# Lecture notes: redesigning a nanobody interface on bacterial oligoribonuclease

The target was a bacterial oligoribonuclease, an enzyme that degrades very short RNA fragments. The site poses a mixed chemical problem. Nonpolar side chains (M16, L19, F61, V62, M65, W110) offer surface that can be buried away from water. Close by are acidic D13 and D112, basic K138, and polar loop residues such as N107, S150 and N153. A binder has to cover the greasy part without stranding charged or polar groups that lose their water.

Target sequence: MTNKHQEKWVWVDLEMTGLDPETCVIIEVAVIVTDTEFNEEAQYEGVIWQPDERLEEMIPFVKQMHTANGLIQKVKKSQLQLEQAEDAILEMLKANVAEGKGLLAGNSVWQDRRFLTKYMPKVEAYLHYRQIDVSSLKVLASAWHPKDGSPPNKSSNHTALSDIRASMQELQFYRGRFFESSAS

The binder was a nanobody, a single antibody domain that usually makes contact through three loops, CDR1, CDR2 and CDR3. Residues are numbered sequentially along each chain as shown, not by an antibody scheme.

Starting binder sequence: QVQLQESGGGLVQAGGSLRLSCAASERTFNIDIAGWFRQGPGKEREFAAAIEWNDGNPYYADSVKGRFTISRDNDKNTVYLQMNSLKPDDTAVYYCAAGPGGGKSALSFADGEGYWGQGTQVTVSS

Backbone model:
């Protein structure tokens, strides 16, 4: 039986129109709540509507990337507003995670946190200030084990939830490879 | 400071092939994606191809998909663009670009966070 007062990991993957939260916006969000053993306890996924003007402001490279993966058309057709997505995520967190007990997790999740601070401040404020950035382990593995420190190909079917699960698999690889097991 | 050096441009007949190279002077965690943009005479600069350094995932503009292949050599900090079945419309200055990014590595060229080469001319004659 899970206890929401225990430490939880709140895995987030955002898709954005660019990397600068002052000029760019969120277009897709996924969240998975796990315990510290990667057991999934709750999830949310949403494609967030944005006006055409914001989509046209993307630099051509970014626009071509999001067009090629089909995300732009989903954004244009979406009926989900940013505030509705934030409220749904916050409701899910309150049901599964005690205030301040959820650590933000993901790849380069410091970038996601910048966008959460600006666009979903109620969600960001609910989380613990520390975070689990799998990309820090990726950088170390690349530096210290350049020949055998890379995980196998990530499993993804090009959804935001699938990308989170790929990040979880990547962290499990680093745990198994570089952290001493206490079980025997 | 990261510097990007392109090579491999030149003059080629239509239907021919060229291989562009882009060597980075160093690699840091700030470079998660690298690729190529091109600017034809009188045209806006446009995306051609990109590759993620760590995962090797490639991205292609529709205009080059199936004809161009991007690859990388992490040991040499180099990205390659194999250009086959070249057309006169492929005539352009080709710019290597590399950008920072975490798990969003394909997003990064905005606002000076990226690095750009000086460009190499590709000319395809009929």
């Amino acid at each position: 039986m899970t206890n929401k007062h225990q430490e939880k990991w709140v895995w987030v993957d955002l898709e954005m129109t660019g990397l600068d939260p002052e000029t760019c916006v969120i277009i897709e969000v996924a969240v998975i709540v796990t315990d510290t053993e990667f057991n999934e306890e709750a999830q949310y996924e949403g494609v967030i509507w944005q006006p055409d003007e914001r989509l046209e402001e993307m630099i051509p490279f970014v626009k071509q990337m999001h067009t090629a993966n089909g995300l732009i058309q989903k954004v244009k057709k979406s009926q989900l507003q940013l505030e509705q997505a934030e409220d749904a995520i916050l409701e899910m967190l309150k049901a599964n995670v005690a205030e301040g007990k959820g650590l933000l997790a993901g790849n380069s999740v410091w970038q996601d946190r910048r966008f959460l601070t600006k666009y979903m401040p109620k969600v960001e404020a609910y989380l613990h200030y520390r975070q689990i950035d799998v990309s820090s382990l990726k950088v170390l593995a690349s530096a210290w084990h350049p020949k055998d420190g890379s995980p196998p190909n990530k499993s993804s079917n090009h959804t935001a939830l699938s990308d989170i699960r790929a990040s979880m698999q990547e962290l499990q690889f680093y745990r198994g490879r570089f952290f001493e097991s206490s079980a025997s | 400071q990261v510097q990007l050096q392109e090579s491999g441009g030149g003059l080629v007949q239509a239907g021919g092939s060229l291989r562009l190279s882009c060597a980075a002077s160093e690699r840091t965690f700030n470079i998660d994606i690298a690729g190529w943009f091109r600017q034809g005479p009188g045209k806006e600069r446009e995306f051609a191809a990109a590759i993620e350094w760590n995962d090797g995932n490639p991205y292609y503009a529709d205009s080059v998909k199936g004809r161009f292949t991007i690859s990388r050599d992490n040991d040499k900090n180099t990205v390659y663009l194999q250009m086959n079945s070249l057309k006169p419309d492929d005539t352009a200055v080709y710019y290597c670009a590399a950008g920072p990014g975490g798990g969003k590595s394909a997003l990064s060229f905005a606002d000076g966070e990226g690095y750009w080469g000086q460009g190499t001319q590709v000319t395809v004659s009929s």

All structures and outcomes here were computed by a model that predicts structures and scores their interfaces; no experiment has confirmed any of them. For the starting design, the model could not place the binder reliably, so its contacts were unknown. Each mutant was compared with the working design, meaning the best one so far.

1. The first mutant carried G101N in CDR3, exchanging a residue with no side chain for a polar amide. What G101 touched was unknown, since the starting pose was unreliable. The mutant underperformed the working design in silico, and G101 was kept. No dependable pose emerged for N101 either, so the contacts could not explain the result.

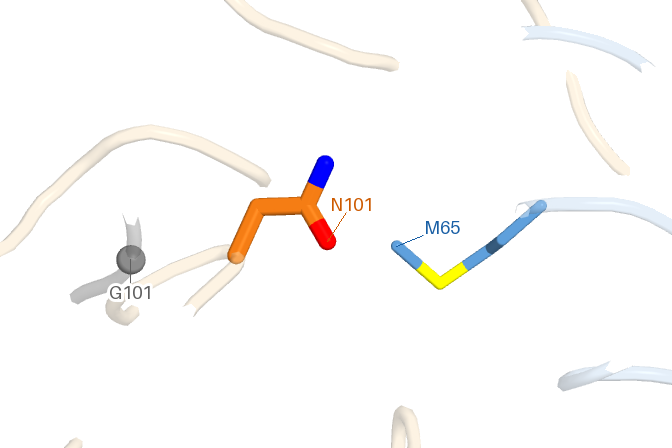
G101N with the target's M65, the old binder laid onto the new pose; the old side chain is gray, the new one orange and the target blue. The close-ups each come from a single predicted structure, whose polar contacts are dashed; the discussion ignores those that don't recur across predictions.

2. The next mutant carried F109K, also in CDR3, replacing a large aromatic ring with a flexible, positively charged chain. The contacts of F109 were still undefined. The mutation was predicted to be damaging, and F109 stayed. The pose remained unreliable, so any reason is tentative; losing a nonpolar ring that could have been buried is one possibility.

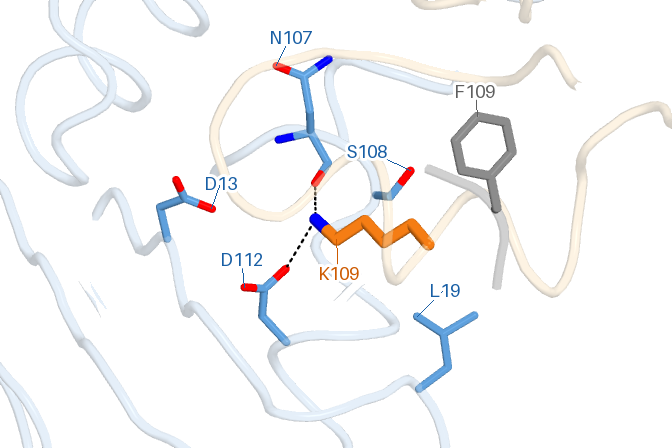
F109K near the target's D13, L19, N107, S108 and D112, the old binder laid onto the new pose.

3. This mutant combined N54S in CDR2 with S108F and D111Q in CDR3. None of the three original residues had a dependable contact. Together the mutations outperformed the working design in silico, and all three were carried forward. The model now placed the binder with confidence. F108 packed against the target's L19, W110 and Q111, the binder's Q111 packed against L19, and S54 only grazed K154. The new aromatic surface probably helped, but the trial did not separate the three mutations.

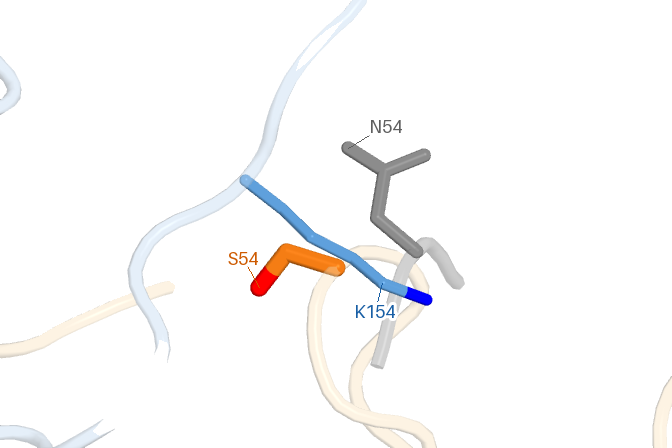
N54S near the target's K154, the old binder laid onto the new pose.

4. The next mutant combined W53Y in CDR2 with L107Y and A110N in CDR3. W53 had no steady contact with the target, L107 packed on M16, G18, L19 and V62, and A110 packed on F61. The combination was predicted to be damaging and was dropped. The reliable pose disappeared. Putting more polar groups at two nonpolar contacts may have contributed, though the shares of the three mutations are unknown.

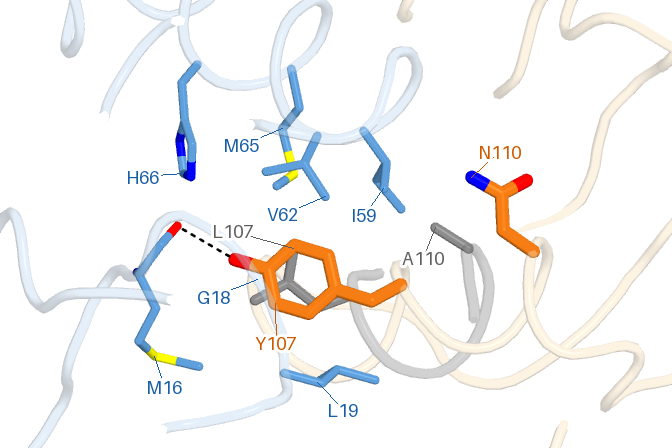
L107Y and A110N near the target's M16, G18, L19, I59, V62, M65 and H66.

5. A single mutation, S54N, was tried in CDR2, where S54 made only a slight contact with K154. It was predicted to be tolerated, with essentially no change, and the working design kept S54. N54 packed on the target's N153 instead. Both side chains are small and polar, which may be why the exchange mattered so little.

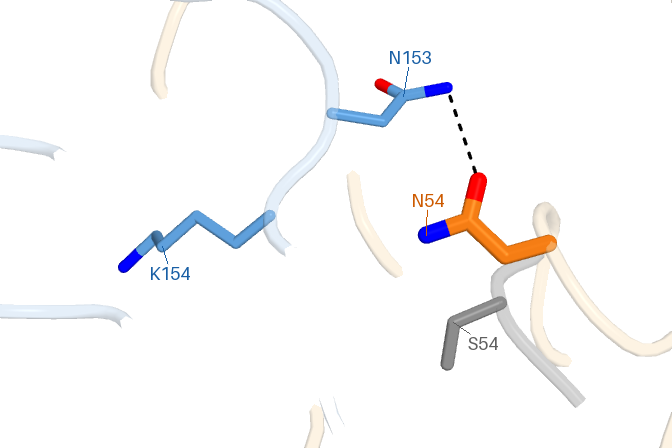
S54N near the target's N153 and K154, the old binder laid onto the new pose.

6. This mutant joined N30S in CDR1 to L107K and Q111E in CDR3. N30 made a marginal contact with K138, L107 sat against M16, G18, L19 and V62, and the binder's Q111 packed on L19. The mutant underperformed in silico, and none of its mutations was kept. Its pose was no longer dependable. Charged side chains are costly to bury against nonpolar ones, a likely factor here, but the three mutations were not tested apart.

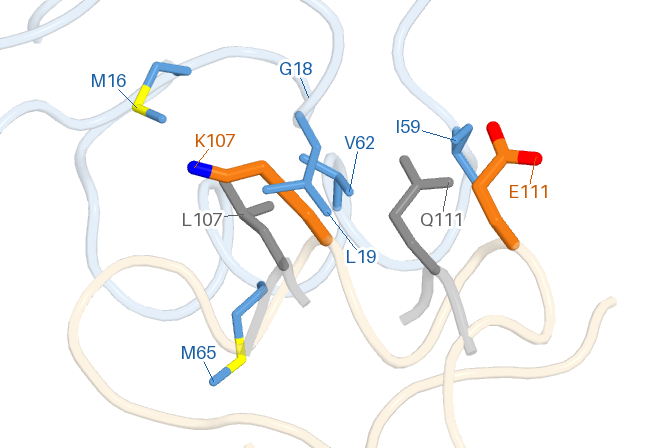
L107K and Q111E near the target's M16, G18, L19, I59, V62 and M65.

7. The single mutation G99A added one methyl group near the start of CDR3, at a position with no steady target contact. It strongly outperformed the working design in silico and was carried forward. A99 did not touch the target steadily either, but the whole pose shifted. The backbone of T28 now hydrogen-bonded to S150, the side chain of N30 to the backbone of P151, and the backbone of G101 to K138. In exchange, K104 lost its hydrogen bond to the backbone of N107 and its packing on S108. The benefit was therefore indirect, and the contacts do not show how the methyl group produced it.

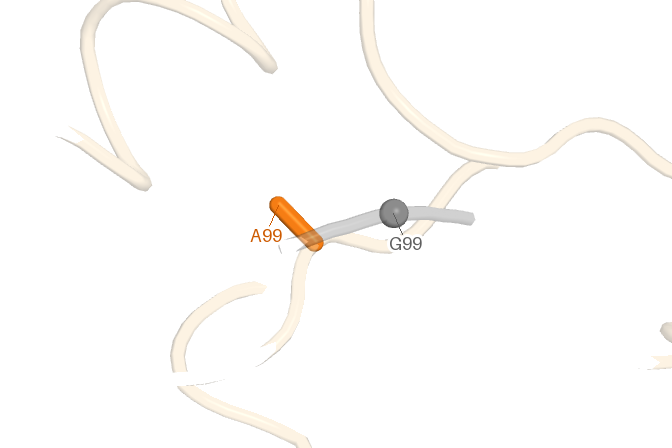
G99A, with no target residue close enough to be drawn.

8. Here N30S, L107K and Q111E were tried again, now with E113Y, also in CDR3. In the working design, N30's side chain hydrogen-bonded to the backbone of P151. L107 packed on M16, G18, L19 and V62. The binder's Q111 both packed on L19 and hydrogen-bonded to its backbone, while E113 just reached L19. The group was predicted to be severely damaging, and the working design was unchanged. Again no reliable pose survived. Charge placed against a nonpolar surface remains a reasonable suspect, but the effect of E113Y cannot be singled out.

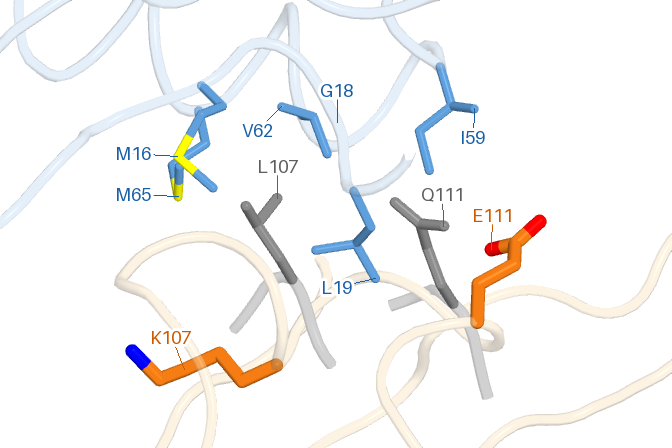
L107K and Q111E near the target's M16, G18, L19, I59, V62 and M65.

9. The single mutation A50P was made in CDR2, where A50 packed on F61. It underperformed in silico, and A50 was retained. P50 still packed on F61. Elsewhere, N30's side chain gained a hydrogen bond to the backbone of P152, while the binder's Q111 lost its bond to the backbone of L19. With the direct contact intact, these changes do not clearly account for the drop.

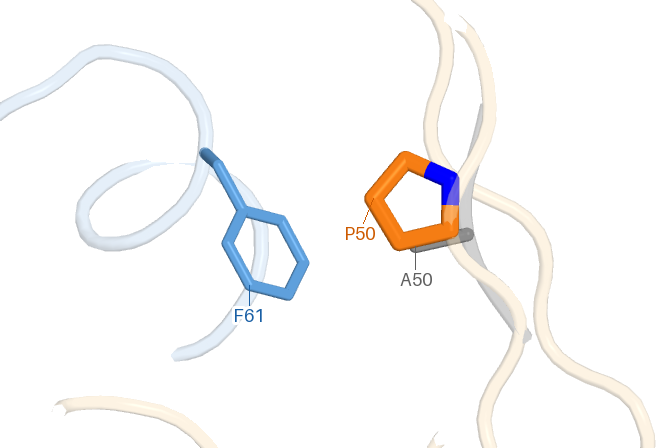
A50P near the target's F61.

10. This mutant brought A50P back alongside R27L in CDR1 and P100L and G114A in CDR3. R27 lay against K147, which has the same positive charge. A50 packed on F61, P100 brushed K138, and G114 had no steady contact. The combination outperformed the working design in silico, and all four mutations were carried forward, including A50P, which had scored worse alone. L27 now lightly touched P146, P50 kept F61, and neither L100 nor A114 made a steady contact. F29 gained packing on S150, F47 gained packing on P60, and K104 regained its bond to the backbone of N107. N30 and Q111 of the binder lost their bonds to the backbones of P151 and L19, and A106 lost M65. Relief of the repulsion between R27 and K147 may have helped, but no single mutation can take the credit.

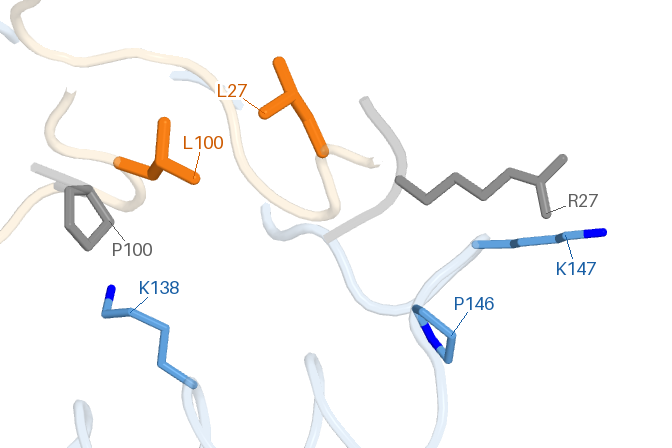
R27L and P100L near the target's K138, P146 and K147.

11. The single mutation L107W replaced a branched nonpolar chain in CDR3 with a larger aromatic one. L107 packed on M16, G18, L19 and V62. The mutation was predicted to be advantageous and was carried forward. W107 kept all four contacts and added a hydrogen bond to the target's Q111. F37 now packed on F61 and F47 on Q64, while I33 lost F61. Tryptophan combines a broad nonpolar surface with one polar group, which plausibly suits this mixed spot.

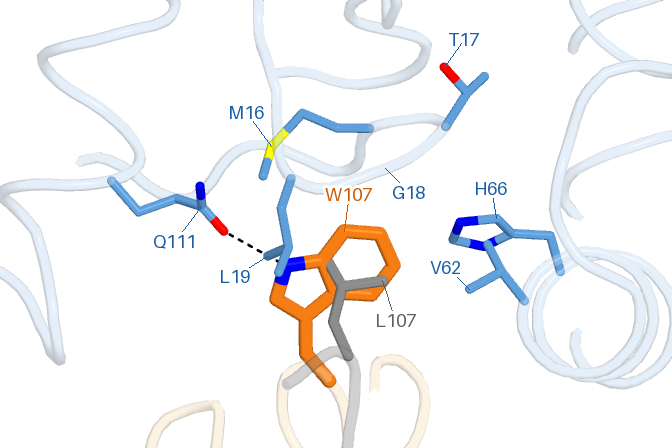
L107W near the target's M16, T17, G18, L19, V62, H66 and Q111.

12. This mutant combined P50A and E52I in CDR2 with G103S and W107L in CDR3. P50 packed on F61, and E52 hydrogen-bonded to H158. G103 lightly touched N107, S108, S135 and K138, and W107 made the contacts just described. The group was predicted to be severely damaging, and none of it was kept. A50 held F61, I52 had no steady contact, and S103 packed on N107. L107 retained M16, L19 and V62 but lost G18 and the hydrogen bond to Q111. F37 also lost F61, and F47 lost P60. Undoing the tryptophan probably contributed, since L107W had helped alone; the other shares are unknown.

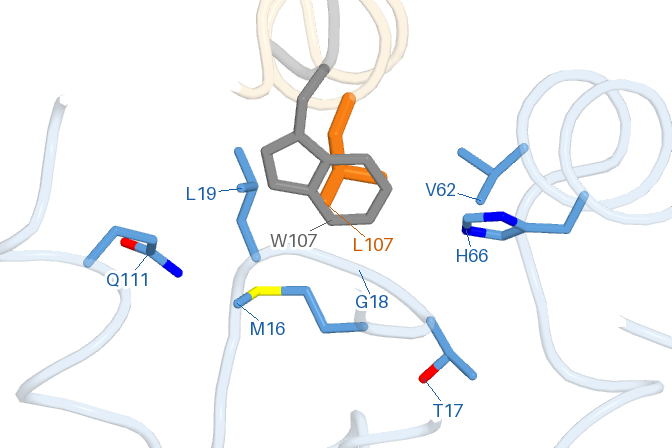
W107L near the target's M16, T17, G18, L19, V62, H66 and Q111.

13. The next mutant combined P50Q in CDR2 with F108Y and Q111F in CDR3. P50 packed on F61, F108 on L19, W110 and Q111, and the binder's Q111 on L19. The mutant underperformed by a wide margin in silico and was set aside. Q50 kept F61, and F111 packed on L19 and I59, but Y108 kept only W110. W107 gained M65 and H66, while F47 lost P60 and Q64 and E52 lost its bond to H158. The reduced packing by residues 108 and 47 may be part of the cost, though the mutations were not separated.

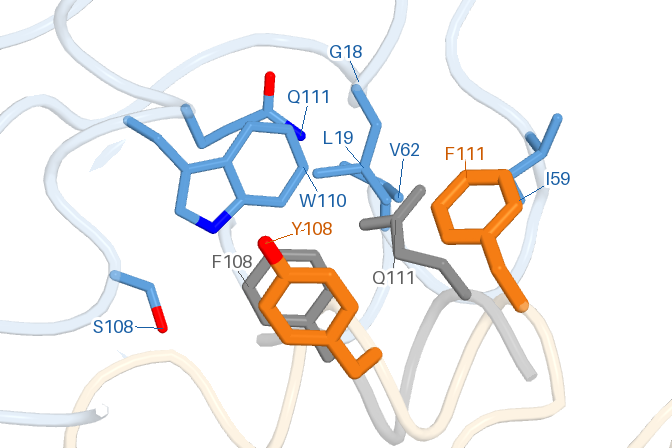
F108Y and Q111F near the target's G18, L19, I59, V62, S108, W110 and Q111.

14. The single mutation L27I was made in CDR1, where L27 grazed P146. It was predicted to be neutral, and L27 was kept. I27 made no steady contact. T28's side chain exchanged its bond to S142 for one to the backbone of P146, T28's backbone bonded to S150, and E52 lost H158. Leucine and isoleucine are alike in size and polarity, which fits the small effect.

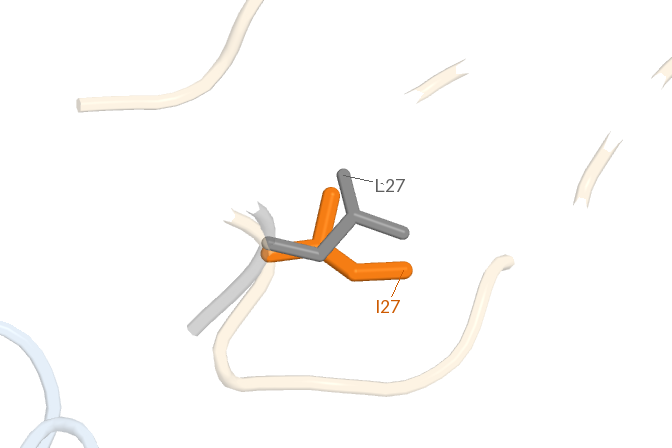
L27I, with no target residue close enough to be drawn.

15. The single mutation Q111L swapped a polar amide in CDR3 for a nonpolar chain of similar size. The binder's Q111 packed on L19. The mutation was predicted to be severely damaging, and Q111 stayed. The confident pose was lost. Polarity is the main difference between the two side chains, so the amide probably matters, although packing on L19 alone does not show why.

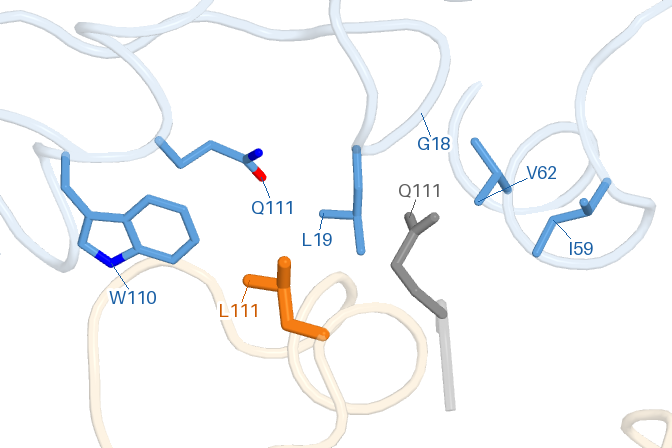
Q111L near the target's G18, L19, I59, V62, W110 and Q111, the variant laid onto the earlier design's pose.

16. This mutant combined L27R in CDR1, S54N in CDR2, and A110L and Q111L in CDR3. L27 brushed P146, S54 brushed S156, A110 packed on F61, and the binder's Q111 packed on L19. The combination was predicted to be severely damaging, and nothing was carried forward. The pose shifted. R27 packed on K147 and its side chain bonded to that residue's backbone, N54 grazed S156 and H158, and L110 kept F61. L111 packed on L19, W110 and the target's Q111. W107 gained M65 and a bond to E15, while T28 lost S142 and P146. Q111L had been harmful alone and is a likely contributor; the other shares are unresolved.

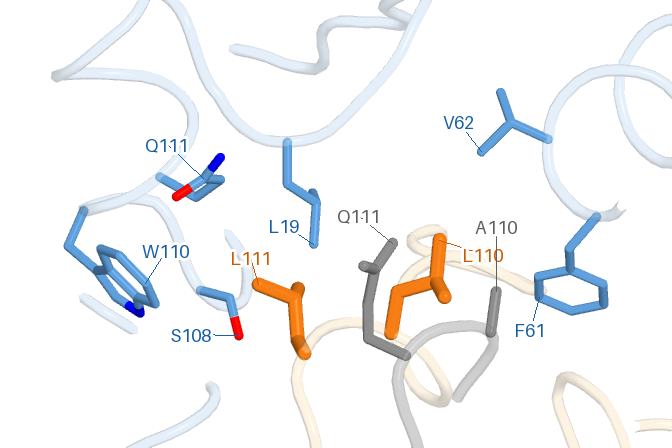
Q111L and A110L near the target's L19, F61, V62, S108, W110 and Q111, the old binder laid onto the new pose.

17. This mutant combined E52R and S54N in CDR2 with W107L and F108S in CDR3. E52 hydrogen-bonded to H158, and S54 grazed S156. W107 packed on M16, G18, L19 and V62 and bonded to the target's Q111, while F108 packed on L19, W110 and Q111. The mutant fell far short of the working design in silico and was rejected. R52 only grazed M65 and H158, although N54 gained bonds to N153 and the backbone of K154. L107 packed on L19, V62 and M65, and S108 barely reached L19. Losing two large aromatic side chains probably outweighed the new polar bonds, but the mutations were not tested separately.

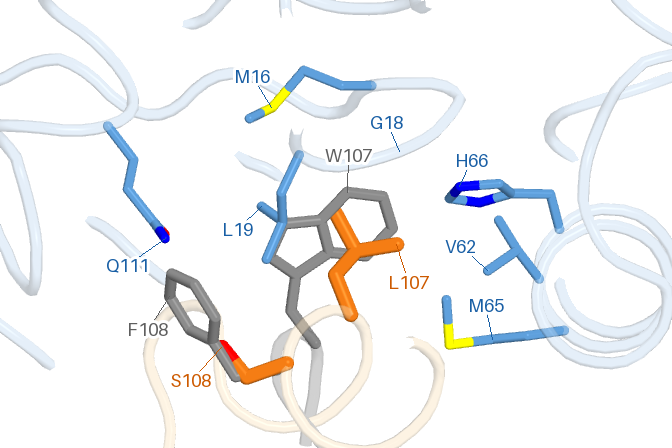
W107L and F108S near the target's M16, G18, L19, V62, M65, H66 and Q111.

The best design overall was therefore the one completed by L107W. It carried R27L, A50P, N54S, G99A, P100L, L107W, S108F, D111Q and G114A, and was predicted to be far better than the starting design, with a confident interface.

Final binder sequence: QVQLQESGGGLVQAGGSLRLSCAASELTFNIDIAGWFRQGPGKEREFAAPIEWSDGNPYYADSVKGRFTISRDNDKNTVYLQMNSLKPDDTAVYYCAAALGGGKSAWFFAQGEAYWGQGTQVTVSS

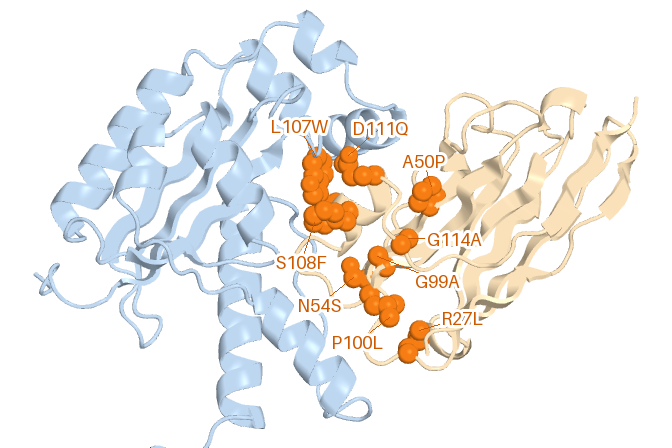
The whole final complex, with the target pale blue, the binder pale orange, and the side chains that differ from the start shown as orange spheres.

**What this target wants from a binder**

The predictions favor a CDR3 that covers the nonpolar surface with aromatic side chains. Position 107 is best served by tryptophan, which packs on M16, G18, L19 and V62 and bonds to the target's Q111. Leucine works less well, and the mutants with tyrosine or lysine there all did worse, though always with other mutations present. Position 108 favors phenylalanine against L19, W110 and Q111; tyrosine and serine appeared only in losing combinations. F109 packs on F61 in the final model, and lysine there was unfavorable from the start.

Position 111 favors glutamine. Leucine was damaging alone, while glutamate and phenylalanine appeared only in losing groups. K104, never mutated, forms a salt bridge with D13 and D112, so a positive charge looks well matched there. At position 99, alanine helped greatly without touching the target, a reminder that residues outside the contact surface can matter.

Around the edge, the demands look looser. Leucine and isoleucine were interchangeable at 27, where arginine would sit near the like-charged K147. Serine and asparagine were equivalent at 54 when tested alone. At 50, alanine, proline and glutamine all kept F61, yet proline scored worse alone and better in company, so its value depends on context. E52 can bond to H158, but L27I lost that bond at no predicted cost, so its importance is uncertain.

What to avoid, on these predictions, is trading the large aromatic side chains at 107 and 108 for small or charged ones, or giving up the amide at 111.